Researcher: A tryptophan, flanked by a methionine and an aspartate, sits on a strand at this site of peptide deformylase from the Bacteroidota/Chlorobiota group.

The target is: MPVPEILQLGNPILRQKCAPVKSFGTECLNALVSDLRETLYDFKERNGFGRGIAAPQIGVTERIIFVHADQPLALLNPVITAHSRNLMTMWDDCFSFPNLLVKVKRHLSIEVRYQDVEGRKHTLRAEDGLSELLQHEIDHVNGILAIDRAIDSRHIIFRSEYEKWIKHSKFSAVSF

The starting 68-residue minibinder is: DEAEEKERKRLRKKFKEAARRTRKKLKEEPGTEQEKEDFAAVVKNFKDNDLTAEPVRMPLFYLERRFL

A model of the two together, with the target as the first chain:
């Protein structure tokens, strides 16, 4: 089965508010989740980064995300139900603009309610990298992209410049 | 202050664990010479710049995204 193409910044599907999943335990839903999983793994293999993907990035306007931080997880109809007051600052990336990084502020921790592929309800508490990851992917199903959350336009850079900074720059480059 | 130092210590622990996991992964899977050099450079840069919580977050997230 061919791996779906990932829609790029500018495609209007990325701006859709996605519809809730209402049918669970179906082969169609399992096939959609499989497409997301295979697309994520193919991208990471080819490009060397990426821990999550949202359905609209492969042209599916349903509230489905797939992440693989420590373990793989499909989240359907995810909703952030609580978040920390504390924010963290980081450079965020996205498969839909793979050569860019965007400096954003994210909640240090969140609580997410979601359903699995069988429709069972779950609550997940996330912090640090997983918190950022889930905030990023949940935004996608609301038509929100990381570029929308940039601190300002001076905080969008090419990945190649970020790589130089993280490997070789001293602490003074933080103002970068 | 005391809250910032507590967070810095928490993040340092997370970075050390991420580095151990990355080192193990690079031994178990065929790693390119570039991947090994990049990992070493990030670890060295982290050690040279580990002064506050924010500098610790960036190299931690890099390891997680690139290697883990």
């Amino acid at each position: 089965m061919p791996v779906p193409e990932i829609l790029q910044l500018g495609n209007p599907i990325l701006r859709q508010k996605c519809a809730p999943v209402k049918s669970f335990g179906t082969e169609c839903l399992n096939a959609l989740v499989s497409d997301l999983r295979e697309t994520l793994y193919d991208f990471k293999e080819r490009n060397g980064f990426g821990r999550g993907i949202a359905a609209p990035q492969i042209g599916v306007t349903e509230r489905i995300i797939f992440v693989h931080a420590d373990q793989p997880l499909a989240l359907l109809n995810p909703v952030i139900t609580a978040h920390s007051r504390n924010l963290m600052t980081m450079w965020d990336d996205c498969f839909s603009f793979p050569n860019l990084l965007v400096k954003v502020k994210r909640h240090l921790s969140i609580e997410v309610r979601y359903q699995d592929v069988e429709g069972r309800k779950h609550t997940l508490r996330a912090e640090d990298g997983l918190s950022e990851l889930l905030q990023h992917e949940i935004d996608h199903v609301n038509g929100i992209l990381a570029i929308d959350r940039a601190i300002d336009s001076r905080h969008i850079i090419f990945r190649s410049e970020y790589e130089k900074w993280i490997k070789h720059s001293k602490f003074s480059a933080v103002s970068f | 202050d005391e809250a910032e130092e507590k967070e810095r210590k928490r993040l340092r622990k997370k970075f050390k664990e991420a580095a151990r996991r990355t080192r193990k992964k690079l031994k178990e899977e065929p790693g390119t010479e570039q991947e090994k050099e990049d990992f070493a450079a990030v670890v060295k840069n982290f050690k040279d710049n580990d002064l506050t919580a924010e500098p610790v977050r960036m190299p931690l997230f890099y390891l997680e995204r690139r290697f883990l």

Modeller: All structures and effects on binding here are a model's presumably reasonable guesses, not measurements.

Researcher: What about mutating the binder's Glu7 to Met, Val42 to Leu and Arg65 to Gly?

Modeller: Glu7 lies near the like-charged target Asp128, and Val42 grazes Ile166 and Lys167. Arg65, in helix 3, sits near target Arg51, hydrogen-bonds to Trp91's backbone and forms salt bridges with Asp92 and Glu132. This design is a far poorer predicted binder, with no reliable pose. Losing arginine's polar network may explain it, though three mutations share the blame.

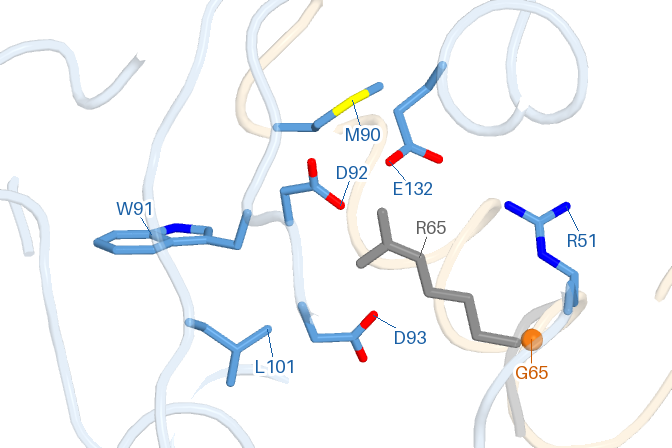
Arg65 to Gly, overlaid on the earlier pose near target Trp91, Asp92 and Glu132, with the old side chain gray, the new orange and target residues blue. The close-ups each come from a single predicted structure, whose polar contacts are dashed; the text goes by what most predictions agree on, which may be fewer bonds.

Researcher: And Arg21 to Lys, Asn45 to Lys and Asn49 to Gly?

Modeller: Arg21 pairs with target Asp70, and Asn49 rests against Lys170. Asn45, in helix 2, touches target Lys167 and hydrogen-bonds to the Ile166 and Ser169 backbone. By the model, binding is less likely. The placement is uncertain, but a lysine beside Lys167 could be repelled.

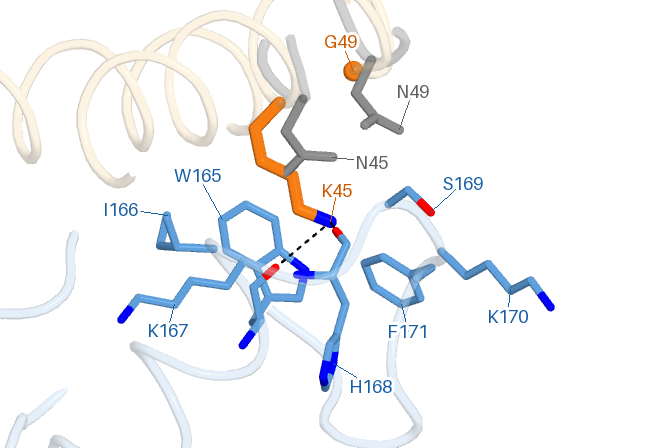
Asn45 to Lys and Asn49 to Gly near target Lys167, Ser169 and Lys170.

Researcher: Glu64 to Leu?

Modeller: Glu64, in helix 3, forms a salt bridge with target Arg51. The leucine design is a much poorer predicted binder. It finds no dependable pose, presumably because leucine cannot balance that charge.

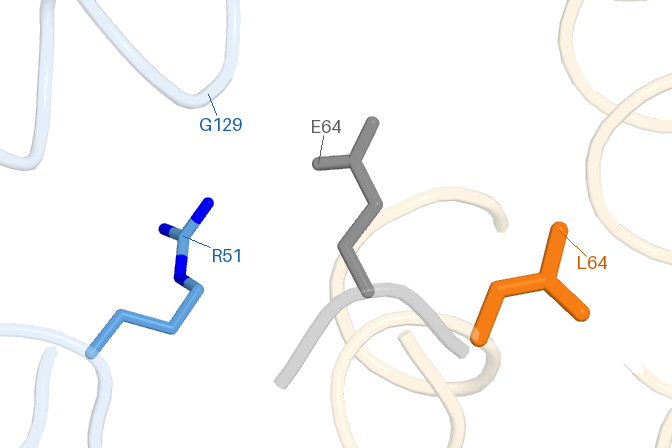
Glu64 to Leu, overlaid on the earlier pose near target Arg51.

Researcher: What of Glu7 to Trp, Ala41 to Trp and Asn45 to Leu?

Modeller: Glu7 neighbours target Asp128, Ala41 lies against Lys167, and Asn45 bonds to the nearby backbone. Together these make binding far less likely, by the model. No clear pose emerges; crowding or lost hydrogen bonds could be responsible.

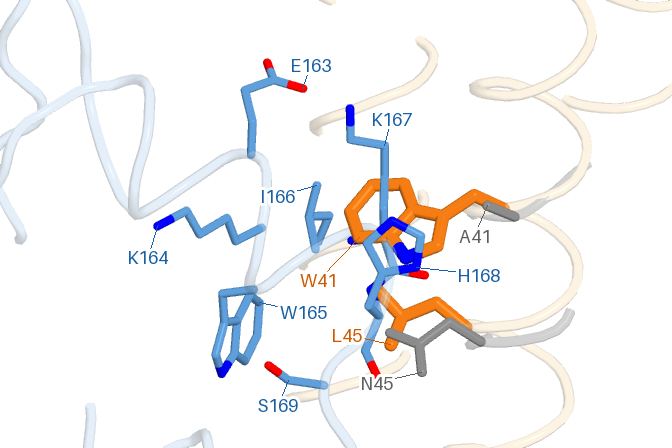
Asn45 to Leu and Ala41 to Trp, overlaid on the earlier pose near target Ile166 and Lys167.

Researcher: Asn49 to Ile?

Modeller: This loop residue leans on target Lys170. Isoleucine gives a poorer predicted binder, without a trustworthy pose. Perhaps the loop prefers asparagine's polarity or backbone shape.

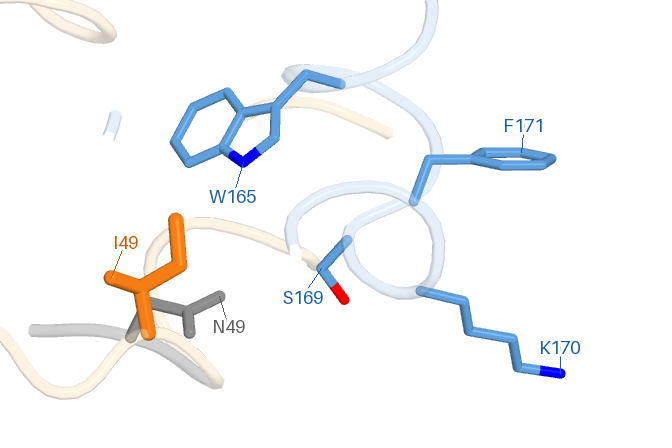
Asn49 to Ile near target Lys170 and Phe171.

Researcher: Arg57 to Ala?

Modeller: Arg57, in helix 3, lies against target Met88. The design is less likely to bind, by the model. Its pose is unsettled, and alanine is probably too short to cover the methionine.

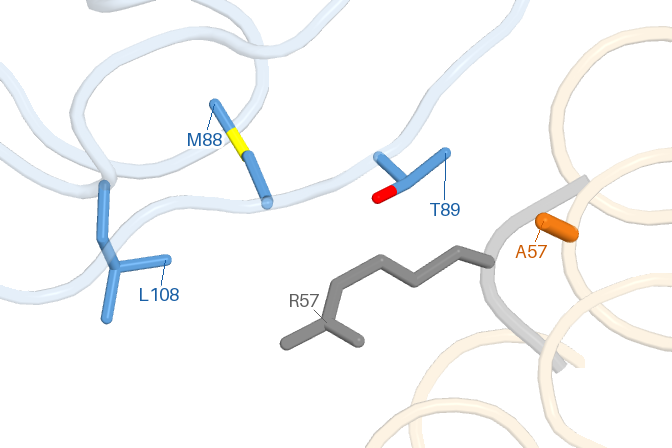
Arg57 to Ala near target Met88 and Thr89.

Researcher: Then Arg57 to Ile?

Modeller: That replaces the same Met88 contact, and is also a poorer predicted binder than the start, again with no firm pose. Hydrophobic bulk seems no substitute for arginine's reach or charge.

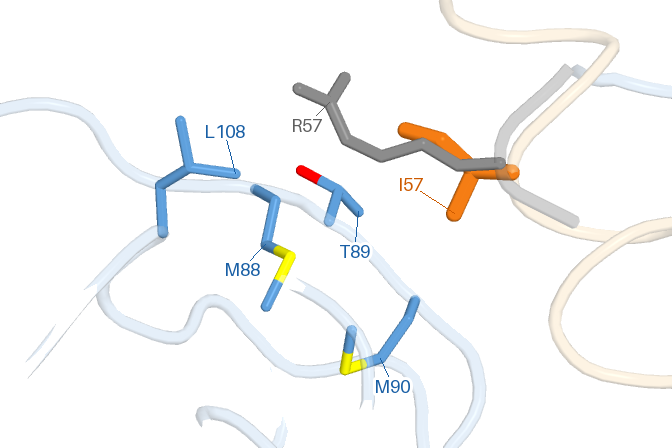
Arg57 to Ile, overlaid on the earlier pose near target Met88 and Met90.

Researcher: How about Leu51 to Phe, Thr52 to Ala and Tyr62 to Leu?

Modeller: The binder's Leu51 touches target Phe171, while Thr52 has no lasting partner. Tyr62 lies against target Ile166 and Glu163, hydrogen-bonding to the latter. The result is a far poorer predicted binder that the model cannot place reliably. Losing tyrosine's ring and hydroxyl is one plausible cause.

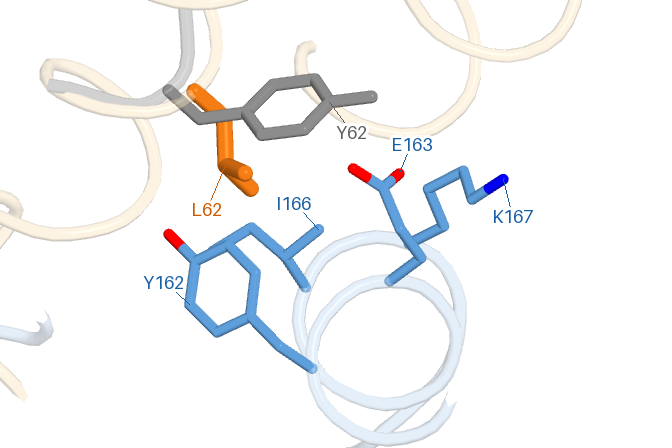
Tyr62 to Leu, overlaid on the earlier pose near target Glu163 and Ile166.

Researcher: Arg12 to Glu, Pro55 to Met and Met58 to Asn?

Modeller: Arg12 makes no stable contact. In helix 3, Pro55 skims target Phe171, and Met58 rests on Trp91 and Ile166. This design is a far better predicted binder and becomes the best design so far, so all three mutations carry forward. Met55 now packs against target Phe171 and Ala173. Asn58 touches Trp165 and hydrogen-bonds to Trp91's backbone, while its own backbone bonds to Tyr162. Glu12 still has no partner. Added packing and a polar anchor on the strand may both help, but their shares cannot be separated.

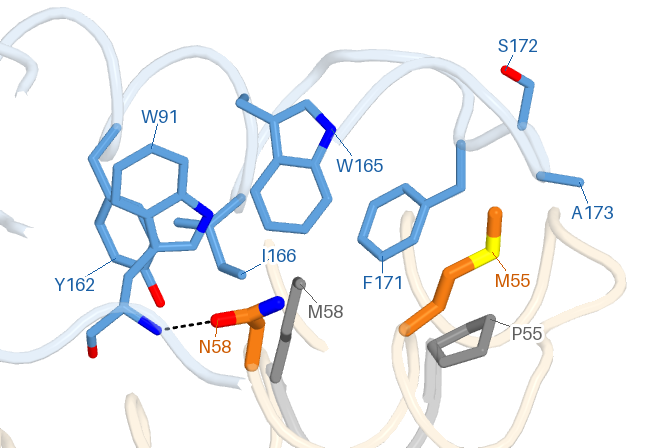
Met58 to Asn and Pro55 to Met near target Trp91, Trp165 and Phe171.

Researcher: And Glu64 to Leu on this background?

Modeller: Glu64 still pairs with target Arg51. Against the best design so far, binding is far less likely, by the model, and the pose is unreliable. The repeat suggests this salt bridge matters.

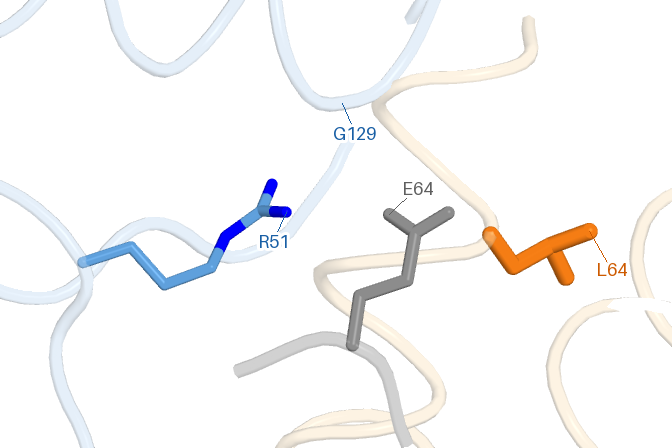
Glu64 to Leu, overlaid on the earlier pose beside target Arg51 and Gly129.

Researcher: Ala41 to Gly, Arg57 to Met and Phe61 to Tyr?

Modeller: Ala41 touches target Lys167, and Arg57 touches Met88. Phe61, in helix 3, nestles among target Met88, Met90, Asp128 and Gly129. This is a much poorer predicted binder, lacking a credible pose. Glycine may loosen helix 2, or either other mutation may disturb the packing around Met88.

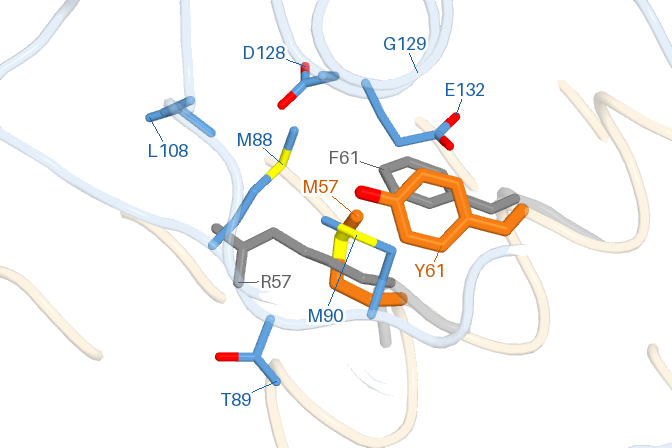
Phe61 to Tyr and Arg57 to Met, overlaid on the earlier pose near target Met88, Met90 and Gly129.

Researcher: Pro59 to Leu?

Modeller: Pro59, in helix 3, contacts target Ile166. Leucine makes a better predicted binder and is kept in the best design so far. It retains that contact, while Arg57 and Asn58 reach target Met90 and Phe61 reaches Glu132. Asn45 loses its contact with target His168 and its bond to Ser169, and Arg65 loses its bridge to Asp92. Removing proline probably lets the helix seat more evenly.

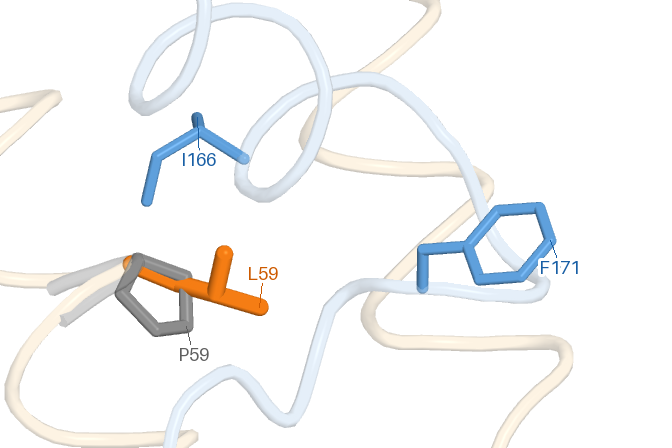
Pro59 to Leu near target Ile166 and Phe171.

Researcher: Lys14 to Val?

Modeller: Lys14, in helix 1, forms salt bridges with target Glu127 and Asp128. By the model, this design is less likely to bind. Valine makes no lasting contact, and Arg65's new bridges to target Asp92 and Asp93 apparently do not compensate.

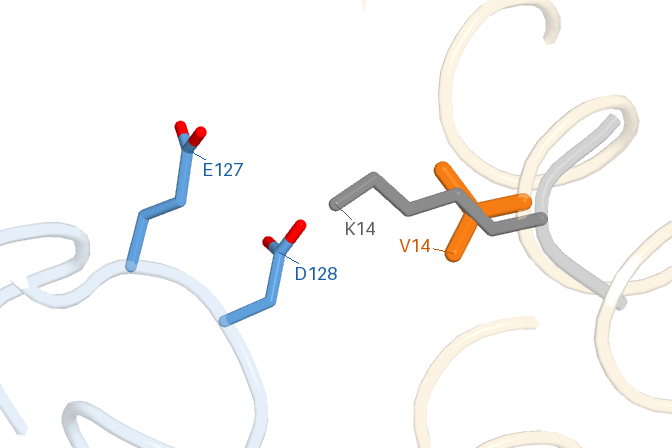
Lys14 to Val near target Glu127 and Asp128.

Researcher: Asn45 to Tyr?

Modeller: Asn45 now hydrogen-bonds to the backbone of target Trp165 and Ile166 and touches Ser169. Tyrosine yields a far poorer predicted binder. Its ring meets target Ile166, Ser169 and Phe176, but the backbone bonds vanish, and Asp38 and Ala41 lose hold of target Lys167. The position seems to need a compact amide.

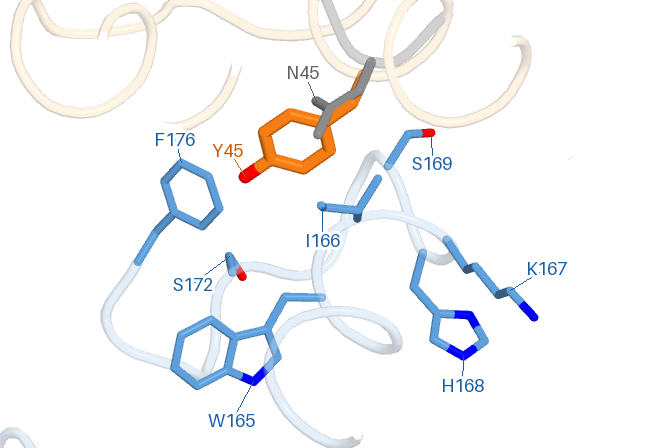
Asn45 to Tyr near target Trp165, Ile166 and Phe176.

Researcher: What about Lys14 to Asn, Asp38 to Leu and Phe61 to Tyr?

Modeller: Lys14 bridges target Glu127 and Asp128, Asp38 pairs with Lys167 near the like-charged Glu163, and Phe61 sits against Met88 and Met90. The combination is less likely to bind, by the model. Tyr61 keeps most of its packing and adds a hydrogen bond to target Gly129's backbone. However, Asn14 only brushes Asp128, and Leu38 touches Lys167 without neutralising it. The lost salt bridges may outweigh the gain.

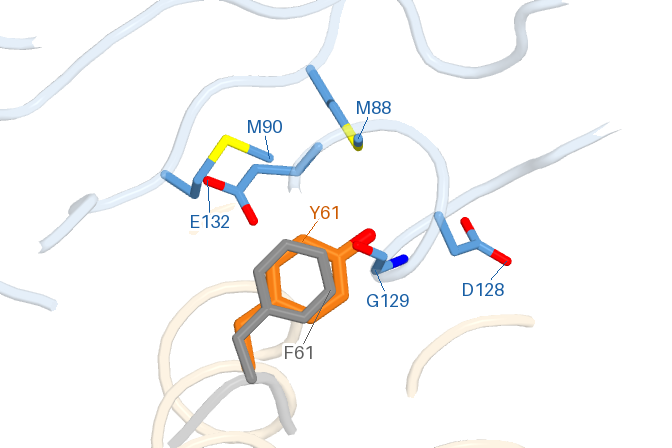
Phe61 to Tyr near target Met88, Met90 and Gly129.

Researcher: Arg21 to Lys alone?

Modeller: Arg21, in helix 1, bridges to target Asp70. The design is about as good a predicted binder, and the best design so far stands. Lysine has no steady partner, so that bridge looks dispensable.

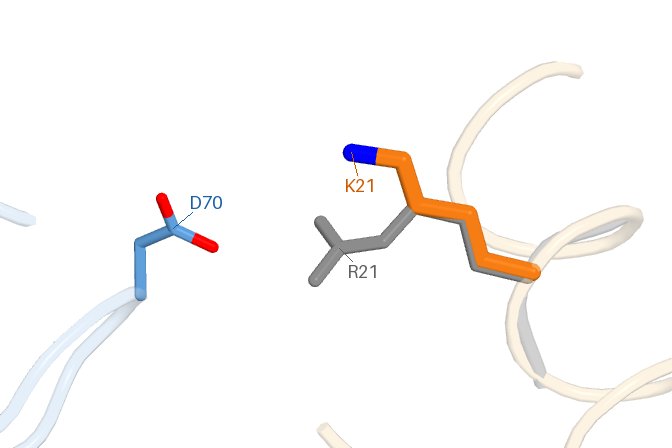
Arg21 to Lys near target Asp70.

Researcher: Arg10 to Lys?

Modeller: Arg10, also in helix 1, pairs with target Asp128. Binding becomes far less likely, by the model. Lysine scarcely reaches Asp128, and packing is lost between Lys14 and target Asp128, and between Asn58 and target Met90. Arginine's longer reach and forked tip seem to matter beyond charge.

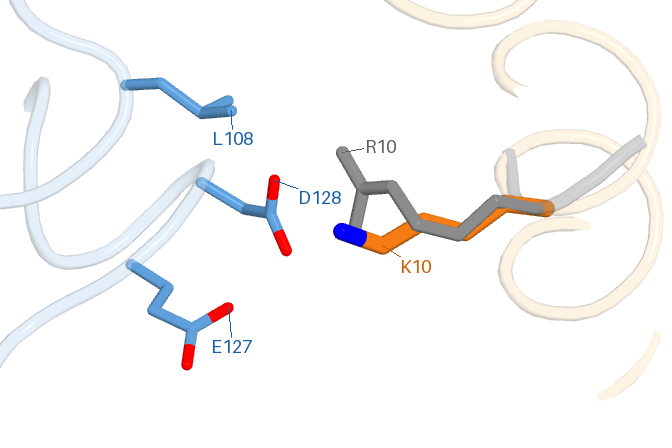
Arg10 to Lys near target Glu127 and Asp128.

Researcher: Pro30 to Gly, Lys47 to Glu and Asp48 to Asn?

Modeller: None of these binder residues, in a loop and helix 2, steadily contacts the target. The design is about equally likely to bind, by the model, and is not kept. The replacements also stay clear of the target, which may explain it, though Asn49 loses touch with target Ser169.

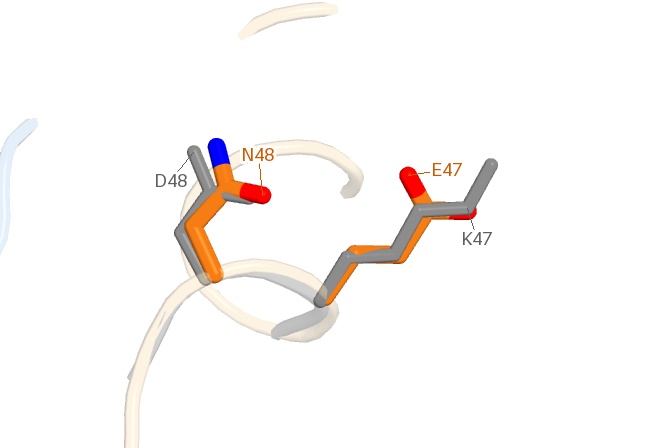
Asp48 to Asn and Lys47 to Glu, with no target residue close enough to draw.

Researcher: Which design is best overall?

Modeller: The one carrying Arg12 to Glu, Pro55 to Met, Met58 to Asn and Pro59 to Leu. It is a far better predicted binder than the start, with a confidently modelled interface.

Its sequence is: DEAEEKERKRLEKKFKEAARRTRKKLKEEPGTEQEKEDFAAVVKNFKDNDLTAEMVRNLLFYLERRFL

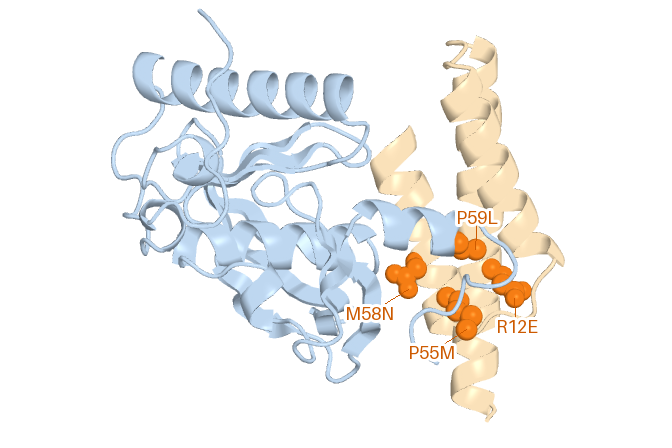
The final complex, with the target pale blue, the binder pale orange and the mutated side chains as orange spheres.

Researcher: What does this target want from a binder?

Modeller: The predictions favor a helix 3 with Leu59 against target Ile166, Arg57 over the methionines and Glu64 opposite target Arg51. They also support hydrophobic Met55, aromatic Phe61 and Tyr62, and polar Asn58 and Arg65 at the target's Trp91 backbone, though these positions change only in groups. Helix 1 does best with Arg10 and Lys14 facing the acidic patch around target Asp128, and helix 2 with Asn45 bonding to the target backbone, followed by Asn49 in the loop. Position 21 tolerates lysine. The predictions argue against proline at 59, bulk at 45, lysine at 10, and trading the charges at 14, 57 or 64 for hydrophobic side chains.